Client: The target is a DUF4783 domain-containing protein from Salinivirgaceae: MLKQIGTVLLLITAFHLHSQTALEMPKKLDLGIKKGDASIVARFFNENLEMAIEGDENIYSARQAEFVLQKFFRAHKPKSFYINHQGGKTNTSYIIGTLSTENGSFKMILLLKKSDISVKIHQLRIENE

The starting minibinder is: MTEEERRELLRRGERFKDRKVRVKARRGGYIEISLRALYRLLYSLVASGLYDDAEELREIYEEAEEELEELE

Predicted complex (target, then binder):
């Protein structure tokens, strides 16, 4: 009998209803990710953000983070980005997605926060699938 | 979640950073992320006041944590 699996599935299905109201990813940010354009993505960086790419983890300035992301995109040109899971509230959301590149697939995790009229990235993580 | 519980999560994320856990995908099935990614996300959610989302993810983490302890 699959009691543990059944219990986990029941709890998980209840959870996905809360993610319906999350702060949406800006269309320009989604486009920047899909095109592998670090300068477009960096327009959404907070002044400082937590970034971890392939085990290299630090708190970076927006300019430093742009450079690190640019290196990643040059090494792994994006082909598509699919949002696997998201949650949060109207002013803060998180996204777990799959970034498909010419030479591998990666998990991408973003923490987005809205302040006044702007949406900013406060955390960006990329790790091998 | 208490401050002590948050600190313990961060310590475990460092200890088992290479281990993967499954997170239920919205459309069914699972995605895999590292324990470090999960712990950093949980920490950030609590710091951002997203307590319900953090609790949901914490429940998934506790199941994976039990499996890790059985391996040790």
């Amino acid at each position: 009998m699959l009691k543990q699996i059944g219990t986990v599935l029941l709890l998980i299905t209840a959870f996905h209803l809360h993610s319906q109201t999350a702060l949406e990813m800006p269309k320009k940010l989604d486009l920047g990710i899909k095109k592998g354009d670090a300068s477009i993505v960096a327009r959404f960086f907070n002044e400082n953000l937590e970034m971890a790419i392939e085990g290299d983890e630090n708190i970076y300035s927006a300019r430093q983070a742009e450079f690190v992301l640019q290196k990643f995109f040059r090494a792994h040109k994006p082909k598509s980005f699919y949002i696997n899971h998201q949650g949060g509230k109207t002013n803060t959301s998180y996204i777990i997605g799959t970034l498909s590149t010419e030479n591998g697939s990666f998990k991408m995790i973003l923490l987005l926060k809205k302040s006044d009229i702007s949406v900013k990235i406060h955390q960006l993580r990329i790790e091998n699938e | 979640m208490t401050e002590e519980e948050r600190r313990e999560l961060l310590r475990r994320g460092e200890r088992f950073k290479d281990r993967k856990v499954r997170v239920k995908a919205r459309r069914g099935g699972y995605i895999e992320i590292s324990l470090r990614a999960l712990y950093r996300l949980l920490y950030s959610l609590v710091a951002s006041g997203l307590y319900d989302d953090a609790e949901e993810l914490r429940e998934i983490y506790e199941e994976a944590e039990e499996e890790l302890e059985e391996l040790e």

Consultant: Every structure and binding effect here comes from a model's prediction, with nothing measured.

Client: Binder loop residue R26 makes a backbone hydrogen bond with target N84. Does R26D weaken or strengthen predicted binding?

Consultant: It strengthens it greatly, giving the current lead. D26 keeps that bond, packs against target H85, and hydrogen-bonds to H85 and the Q86 backbone. A short carboxylate seems well suited to this strand's polar groups.

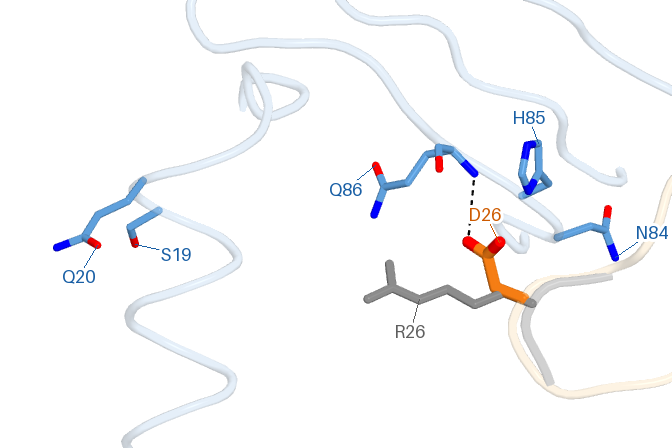
R26D near target N84, H85 and Q86, with the old side chain gray, the new one orange and target residues blue. Throughout, dashed lines are the polar contacts of just the one model drawn; only those that persist from model to model count as bonds in the text.

Client: Is predicted binding lost with D26E+L50K? Besides D26's contacts, this involves loop residue L50, which rests on target K89 and T92.

Consultant: Yes, it declines. The pose shifts, E26 loses the H85 hydrogen bond, and K50 only grazes target N91 and T92. Extra length at 26 or lost hydrophobic packing at 50 could be responsible.

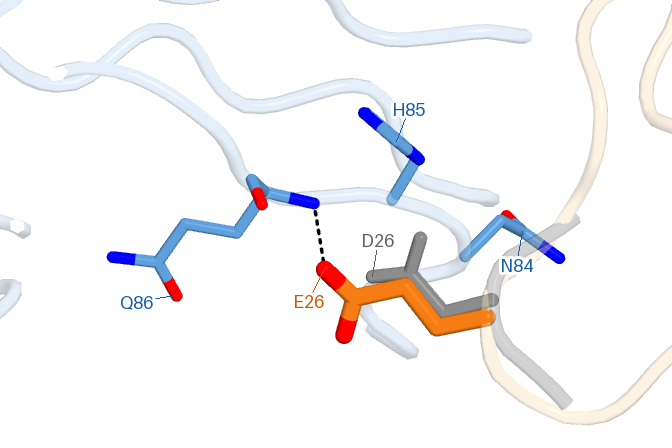
D26E beside target N84, H85 and Q86.

Client: Strand residue I31 packs against target N84, I96 and K107, while S48 in helix 2 hydrogen-bonds to target K113. Does I31V+S48N make a weaker binder?

Consultant: No, a stronger one by prediction, and it becomes the current lead. V31 keeps the same partners. N48 retains the hydrogen bond and adds packing on target T92 and K113, which may help, though neither mutation is isolated.

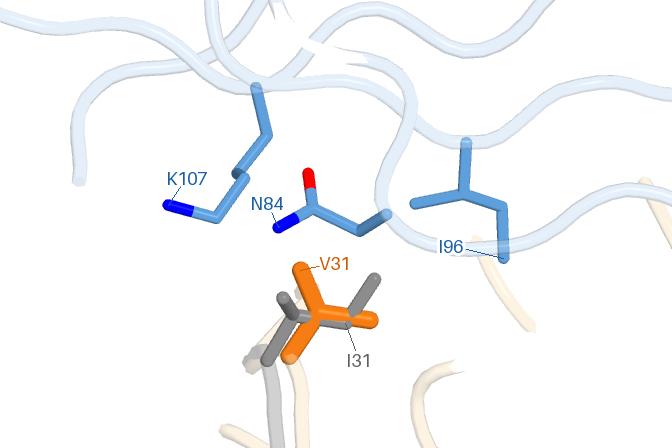
I31V near target N84, I96 and K107, with the old binder overlaid on the new pose.

Client: L42 in helix 2 has no steady target contact. Does L42I weaken or strengthen binding?

Consultant: Neither; the prediction is steady, so L42 stays. I42 also makes no lasting contact, probably explaining the indifference.

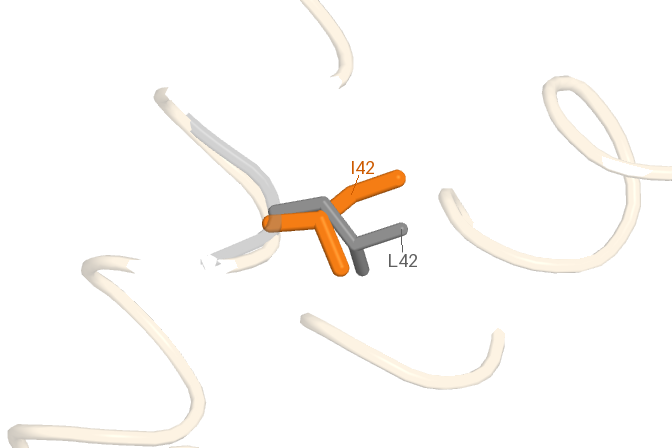
L42I, with no target residue close enough to draw.

Client: E62 in helix 3 also lacks a stable target partner. Is binding lost with E62D?

Consultant: No, it's preserved in the model, and the lead stands. D62 keeps the charge and finds no partner either.

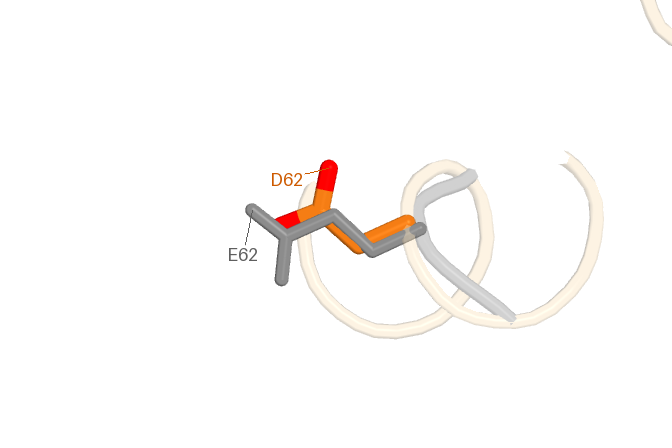
E62D, with no target residue within drawing range.

Client: Strand residue I33 lies against target I96 and K107. Does I33E make a weaker binder?

Consultant: Yes, far weaker by prediction. The model cannot place this design reliably. Pressing a charge against the greasy target I96 probably carries a heavy cost in shed water.

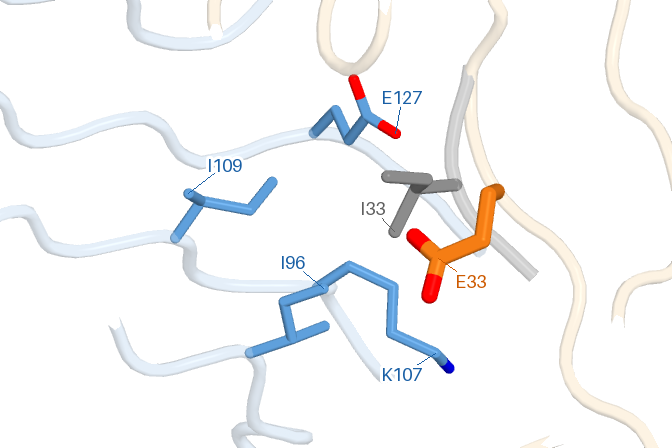
I33E overlaid on the earlier pose, near target I96, K107, I109 and E127.

Client: Loop residue R27 only brushes target Y82, and L42 has no steady partner. Does R27D+L42I weaken or strengthen binding?

Consultant: Neither, the model suggests, so neither mutation is kept. D27 hydrogen-bonds to Y82 while I42 remains unengaged. That bond apparently adds little here.

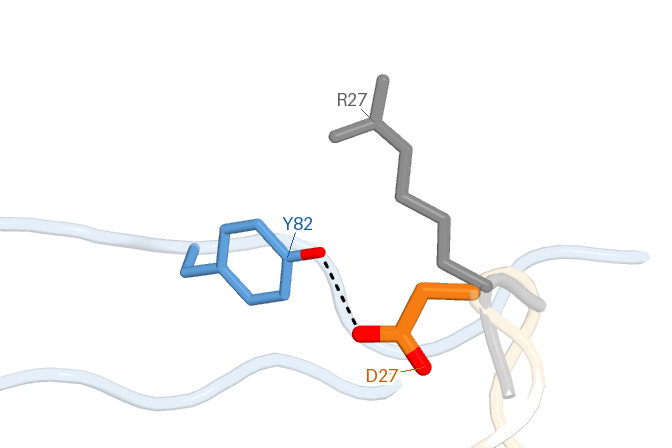
R27D beside target Y82.

Client: Is binding lost with Y39A? This helix 2 tyrosine makes no consistent target contact.

Consultant: No, predicted binding holds, leaving the lead unchanged. A39 makes no contact either. Binder R36 loses its salt bridge with target E57, so both the ring and that bridge look dispensable.

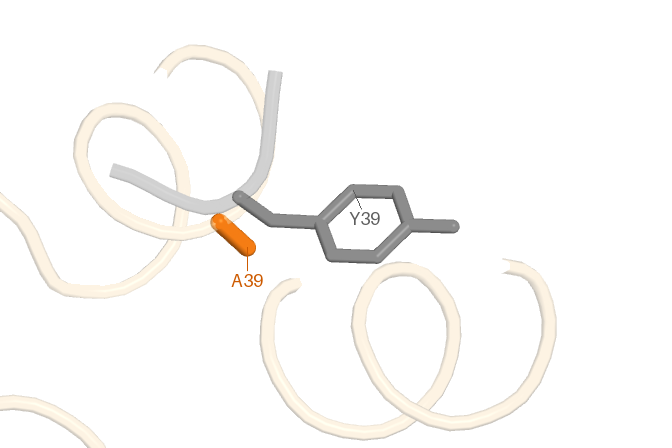
Y39A, with no target residue near enough to show.

Client: D26 engages target N84, H85 and Q86. R40 in helix 2 forms a salt bridge with target E50 and packs against the like-charged target R125. Does D26S+R40Q make a weaker binder?

Consultant: Yes, weaker in the prediction. S26 still hydrogen-bonds to D26's partners, and Q40 to E50 and R125. Both lose their charge, however, and either loss might outweigh the relief from R125's repulsion.

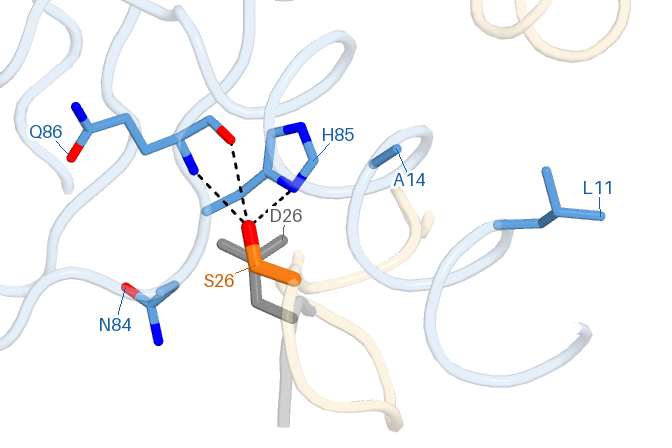
D26S near target N84, H85 and Q86.

Client: Does D26Q+V31I weaken or strengthen binding? D26 holds the same target strand, and V31 touches target N84, I96 and K107.

Consultant: It sharply weakens predicted binding. Q26 loses the H85 hydrogen bond. I31 keeps V31's partners, but binder I33 slips off target I96. Since an earlier lead tolerated I31, the longer, neutral Q26 is the likelier cause, though their effects aren't separated.

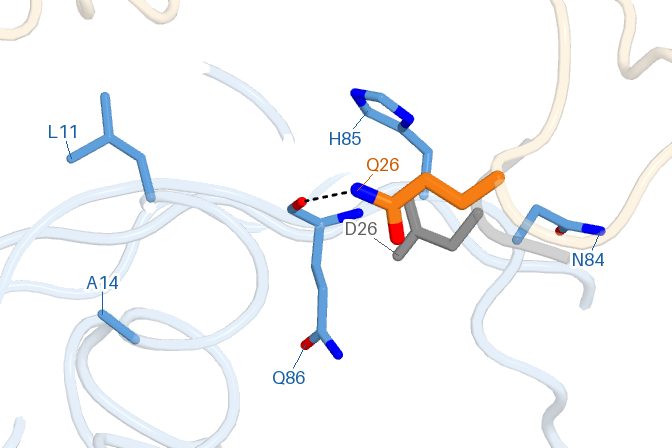
D26Q alongside target N84, H85 and Q86.

Client: Strand residue R22 has no steady target contact, and R27 skims target Y82. Is binding lost with R22P+R27D?

Consultant: No, the model predicts a gain, and this becomes the current lead. P22 stays unengaged and D27 hydrogen-bonds to Y82. Elsewhere, binder A25 packs on target N84 and binder D52 forms a salt bridge with target K89. R27D gave no gain alongside L42I, so proline may help by restraining the backbone, alone or together with D27.

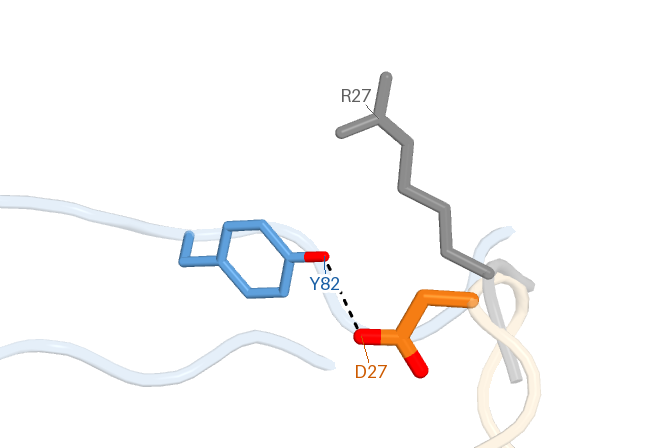
R27D next to target Y82.

Client: In helix 2, L35 lacks a steady partner and S44 hydrogen-bonds to target Q123. Does L35G+S44A make a weaker binder?

Consultant: No, computed binding is about unchanged, and the lead stays. G35 is unengaged and A44 lightly touches target L111 and Q123. The serine's hydrogen bond seems optional.

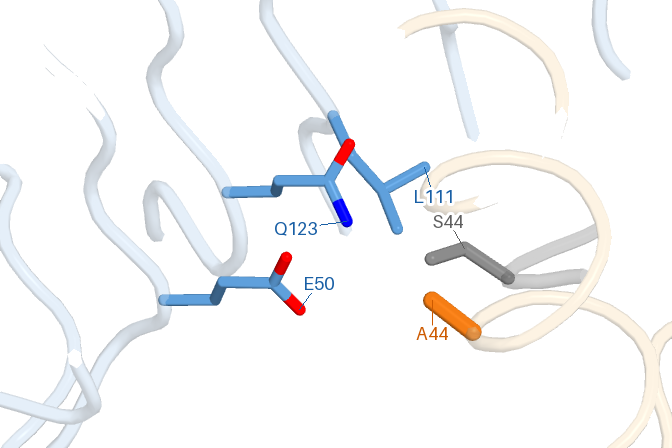
S44A near target E50, L111 and Q123.

Client: Neither L10 in helix 1 nor Y61 in helix 3 contacts the target consistently. Does L10E+Y61F weaken or strengthen binding?

Consultant: It weakens it, according to the model. Neither new residue engages the target, yet binder D52 and D53 lose their salt bridges with target K89. Direct contacts don't explain this; the binder's own packing may be disturbed.

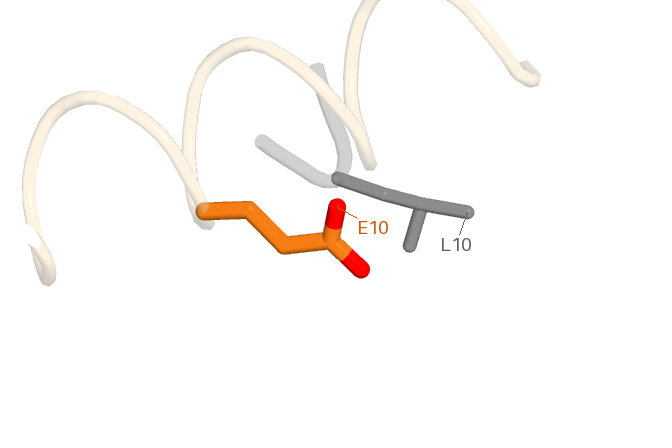
L10E, with the old binder overlaid on the new pose and no target residue close enough to draw.

Client: S44 bonds to target Q123, while nearby V46 has no lasting target contact. Is binding lost with S44A+V46A?

Consultant: No, it's expected to hold, without displacing the lead. A44 again grazes target L111 and Q123, and A46 stays unengaged. A small side chain apparently suffices at 44.

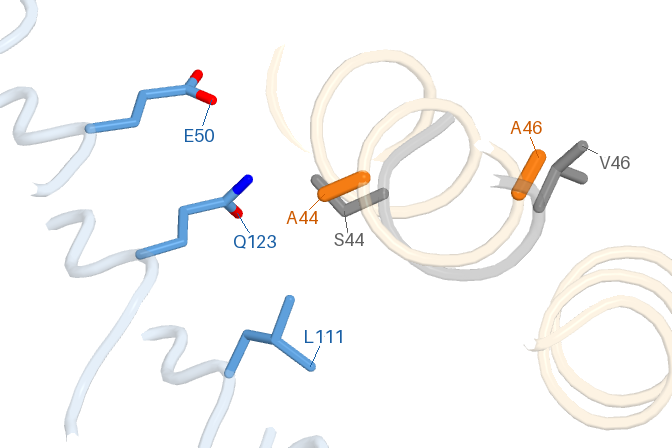
S44A+V46A, with target E50, L111 and Q123.

Client: Strand residue S34 hydrogen-bonds to target E127 through both backbone and side chain. Does S34Q make a weaker binder?

Consultant: Yes, much weaker in the model. Q34 keeps the backbone bond, but its side chain merely packs against E127. Serine's short hydroxyl probably meets the carboxylate at a distance that glutamine overshoots.

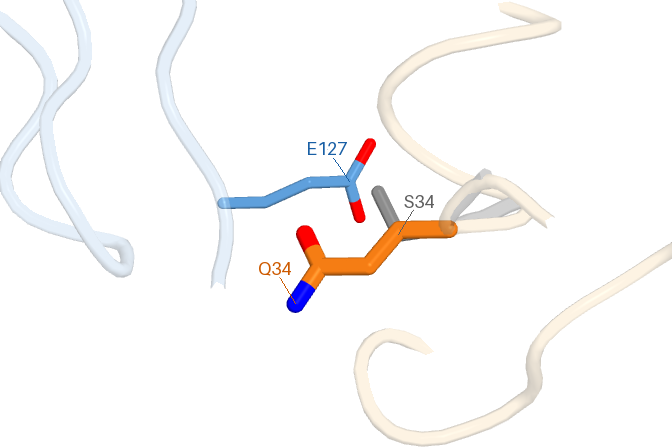
S34Q beside target E127.

Client: In helix 3, E56 has no steady partner and L57 lightly touches target Y94 and I96. Does E56D+L57E weaken or strengthen binding?

Consultant: Predicted binding falls steeply. The pose shifts, D56 brushes target L17, and E57 has no stable target contact. A charge beside the hydrophobic patch is a plausible cause, though D56 could also destabilize the helix.

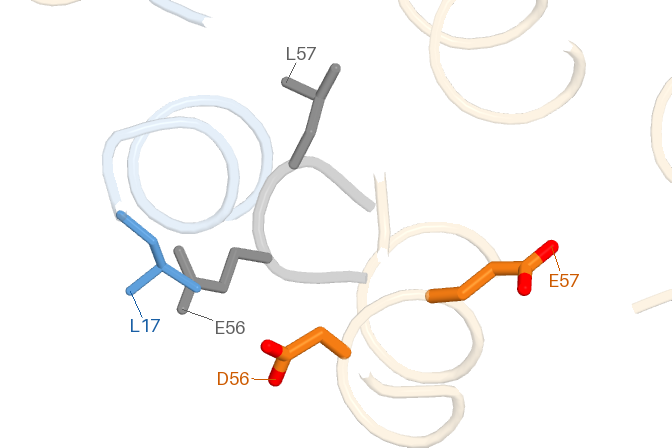
E56D+L57E with target L17, the old binder overlaid on the new pose.

Client: D27 hydrogen-bonds to target Y82, and L45 in helix 2 packs on target Y94. Is binding lost with D27V+L45Y?

Consultant: Yes, computed binding declines. V27 only skims Y82. Y45 packs on target T92, Y94 and L111 and hydrogen-bonds to the T92 backbone, but the pose shifts. The ring's bulk or the lost Y82 bond may outweigh those additions.

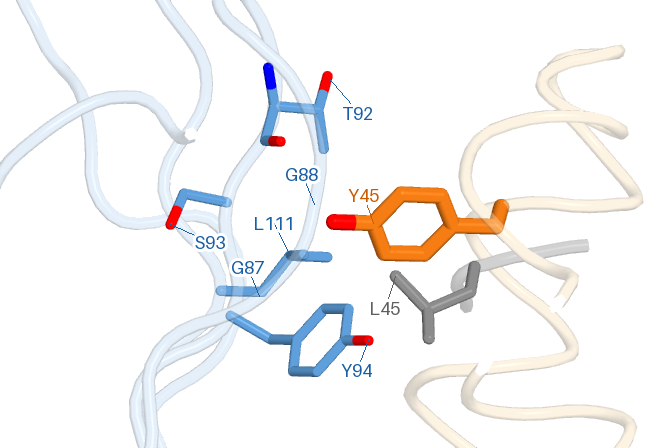
L45Y near target T92, Y94 and L111.

Client: D26 bonds to target N84, H85 and Q86. D53 in helix 3 hydrogen-bonds to the target G88 backbone and forms a salt bridge with target K89. Does D26W+D53H make a weaker binder?

Consultant: Yes, the prediction is far weaker. W26 packs on target I83, H85 and Q86 but loses the hydrogen bonds to the latter two. H53 keeps the G88 bond without the salt bridge. Aromatic packing seems a poor substitute for these polar contacts, though either mutation could dominate.

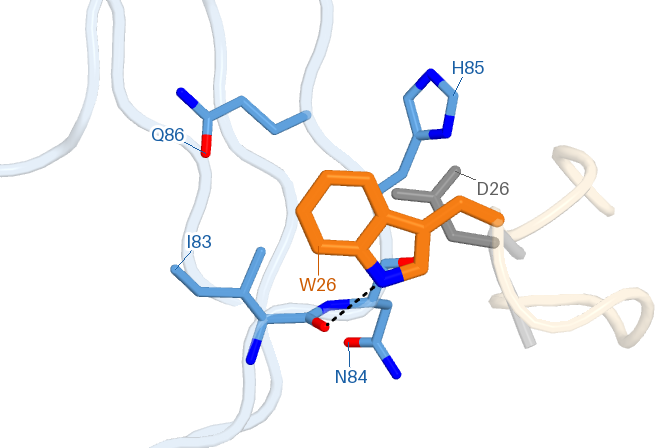
D26W near target I83, N84, H85 and Q86.

Client: Which design is best overall, and what does this target want?

Consultant: The best carries R22P+R26D+R27D+I31V+S48N, with a confidently modelled interface and far stronger predicted binding than the start: MTEEERRELLRRGERFKDRKVPVKADDGGYVEISLRALYRLLYSLVANGLYDDAEELREIYEEAEEELEELE

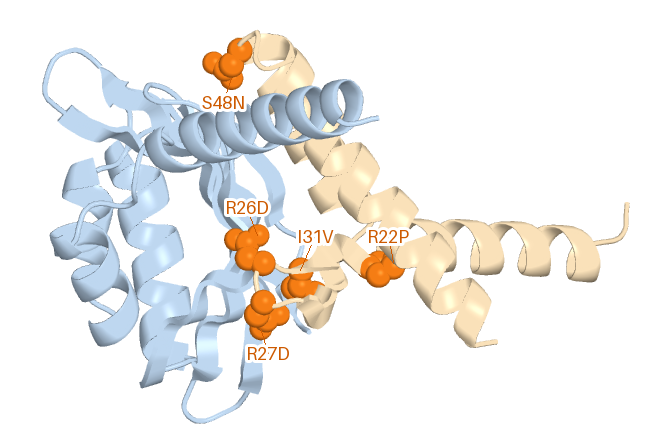
The final complex, with the target pale blue, the binder pale orange and side chains that differ from the start as orange spheres.

Consultant: The predictions favor short polar side chains at binder positions 26 and 34: aspartate against target H85 and Q86, and serine against target E127. They favor hydrophobic packing from binder V31, I33, L41, L45 and L57 across the target face around Y94 and I96.

Evidence from paired mutations also supports binder P22 with D27, N48 at target K113, R40 at target E50, and L50 and D53 at the target G88 and K89 loop. Binder positions 35, 39, 42, 44, 46 and 62 tolerate the substitutions tried.

The predictions argue against charge at binder 33, glutamine at 34 and, less certainly, longer or neutral residues at 26, charge at 57 and a bulky ring at 45. Even positions without target contacts, such as 10 and 61, warrant care.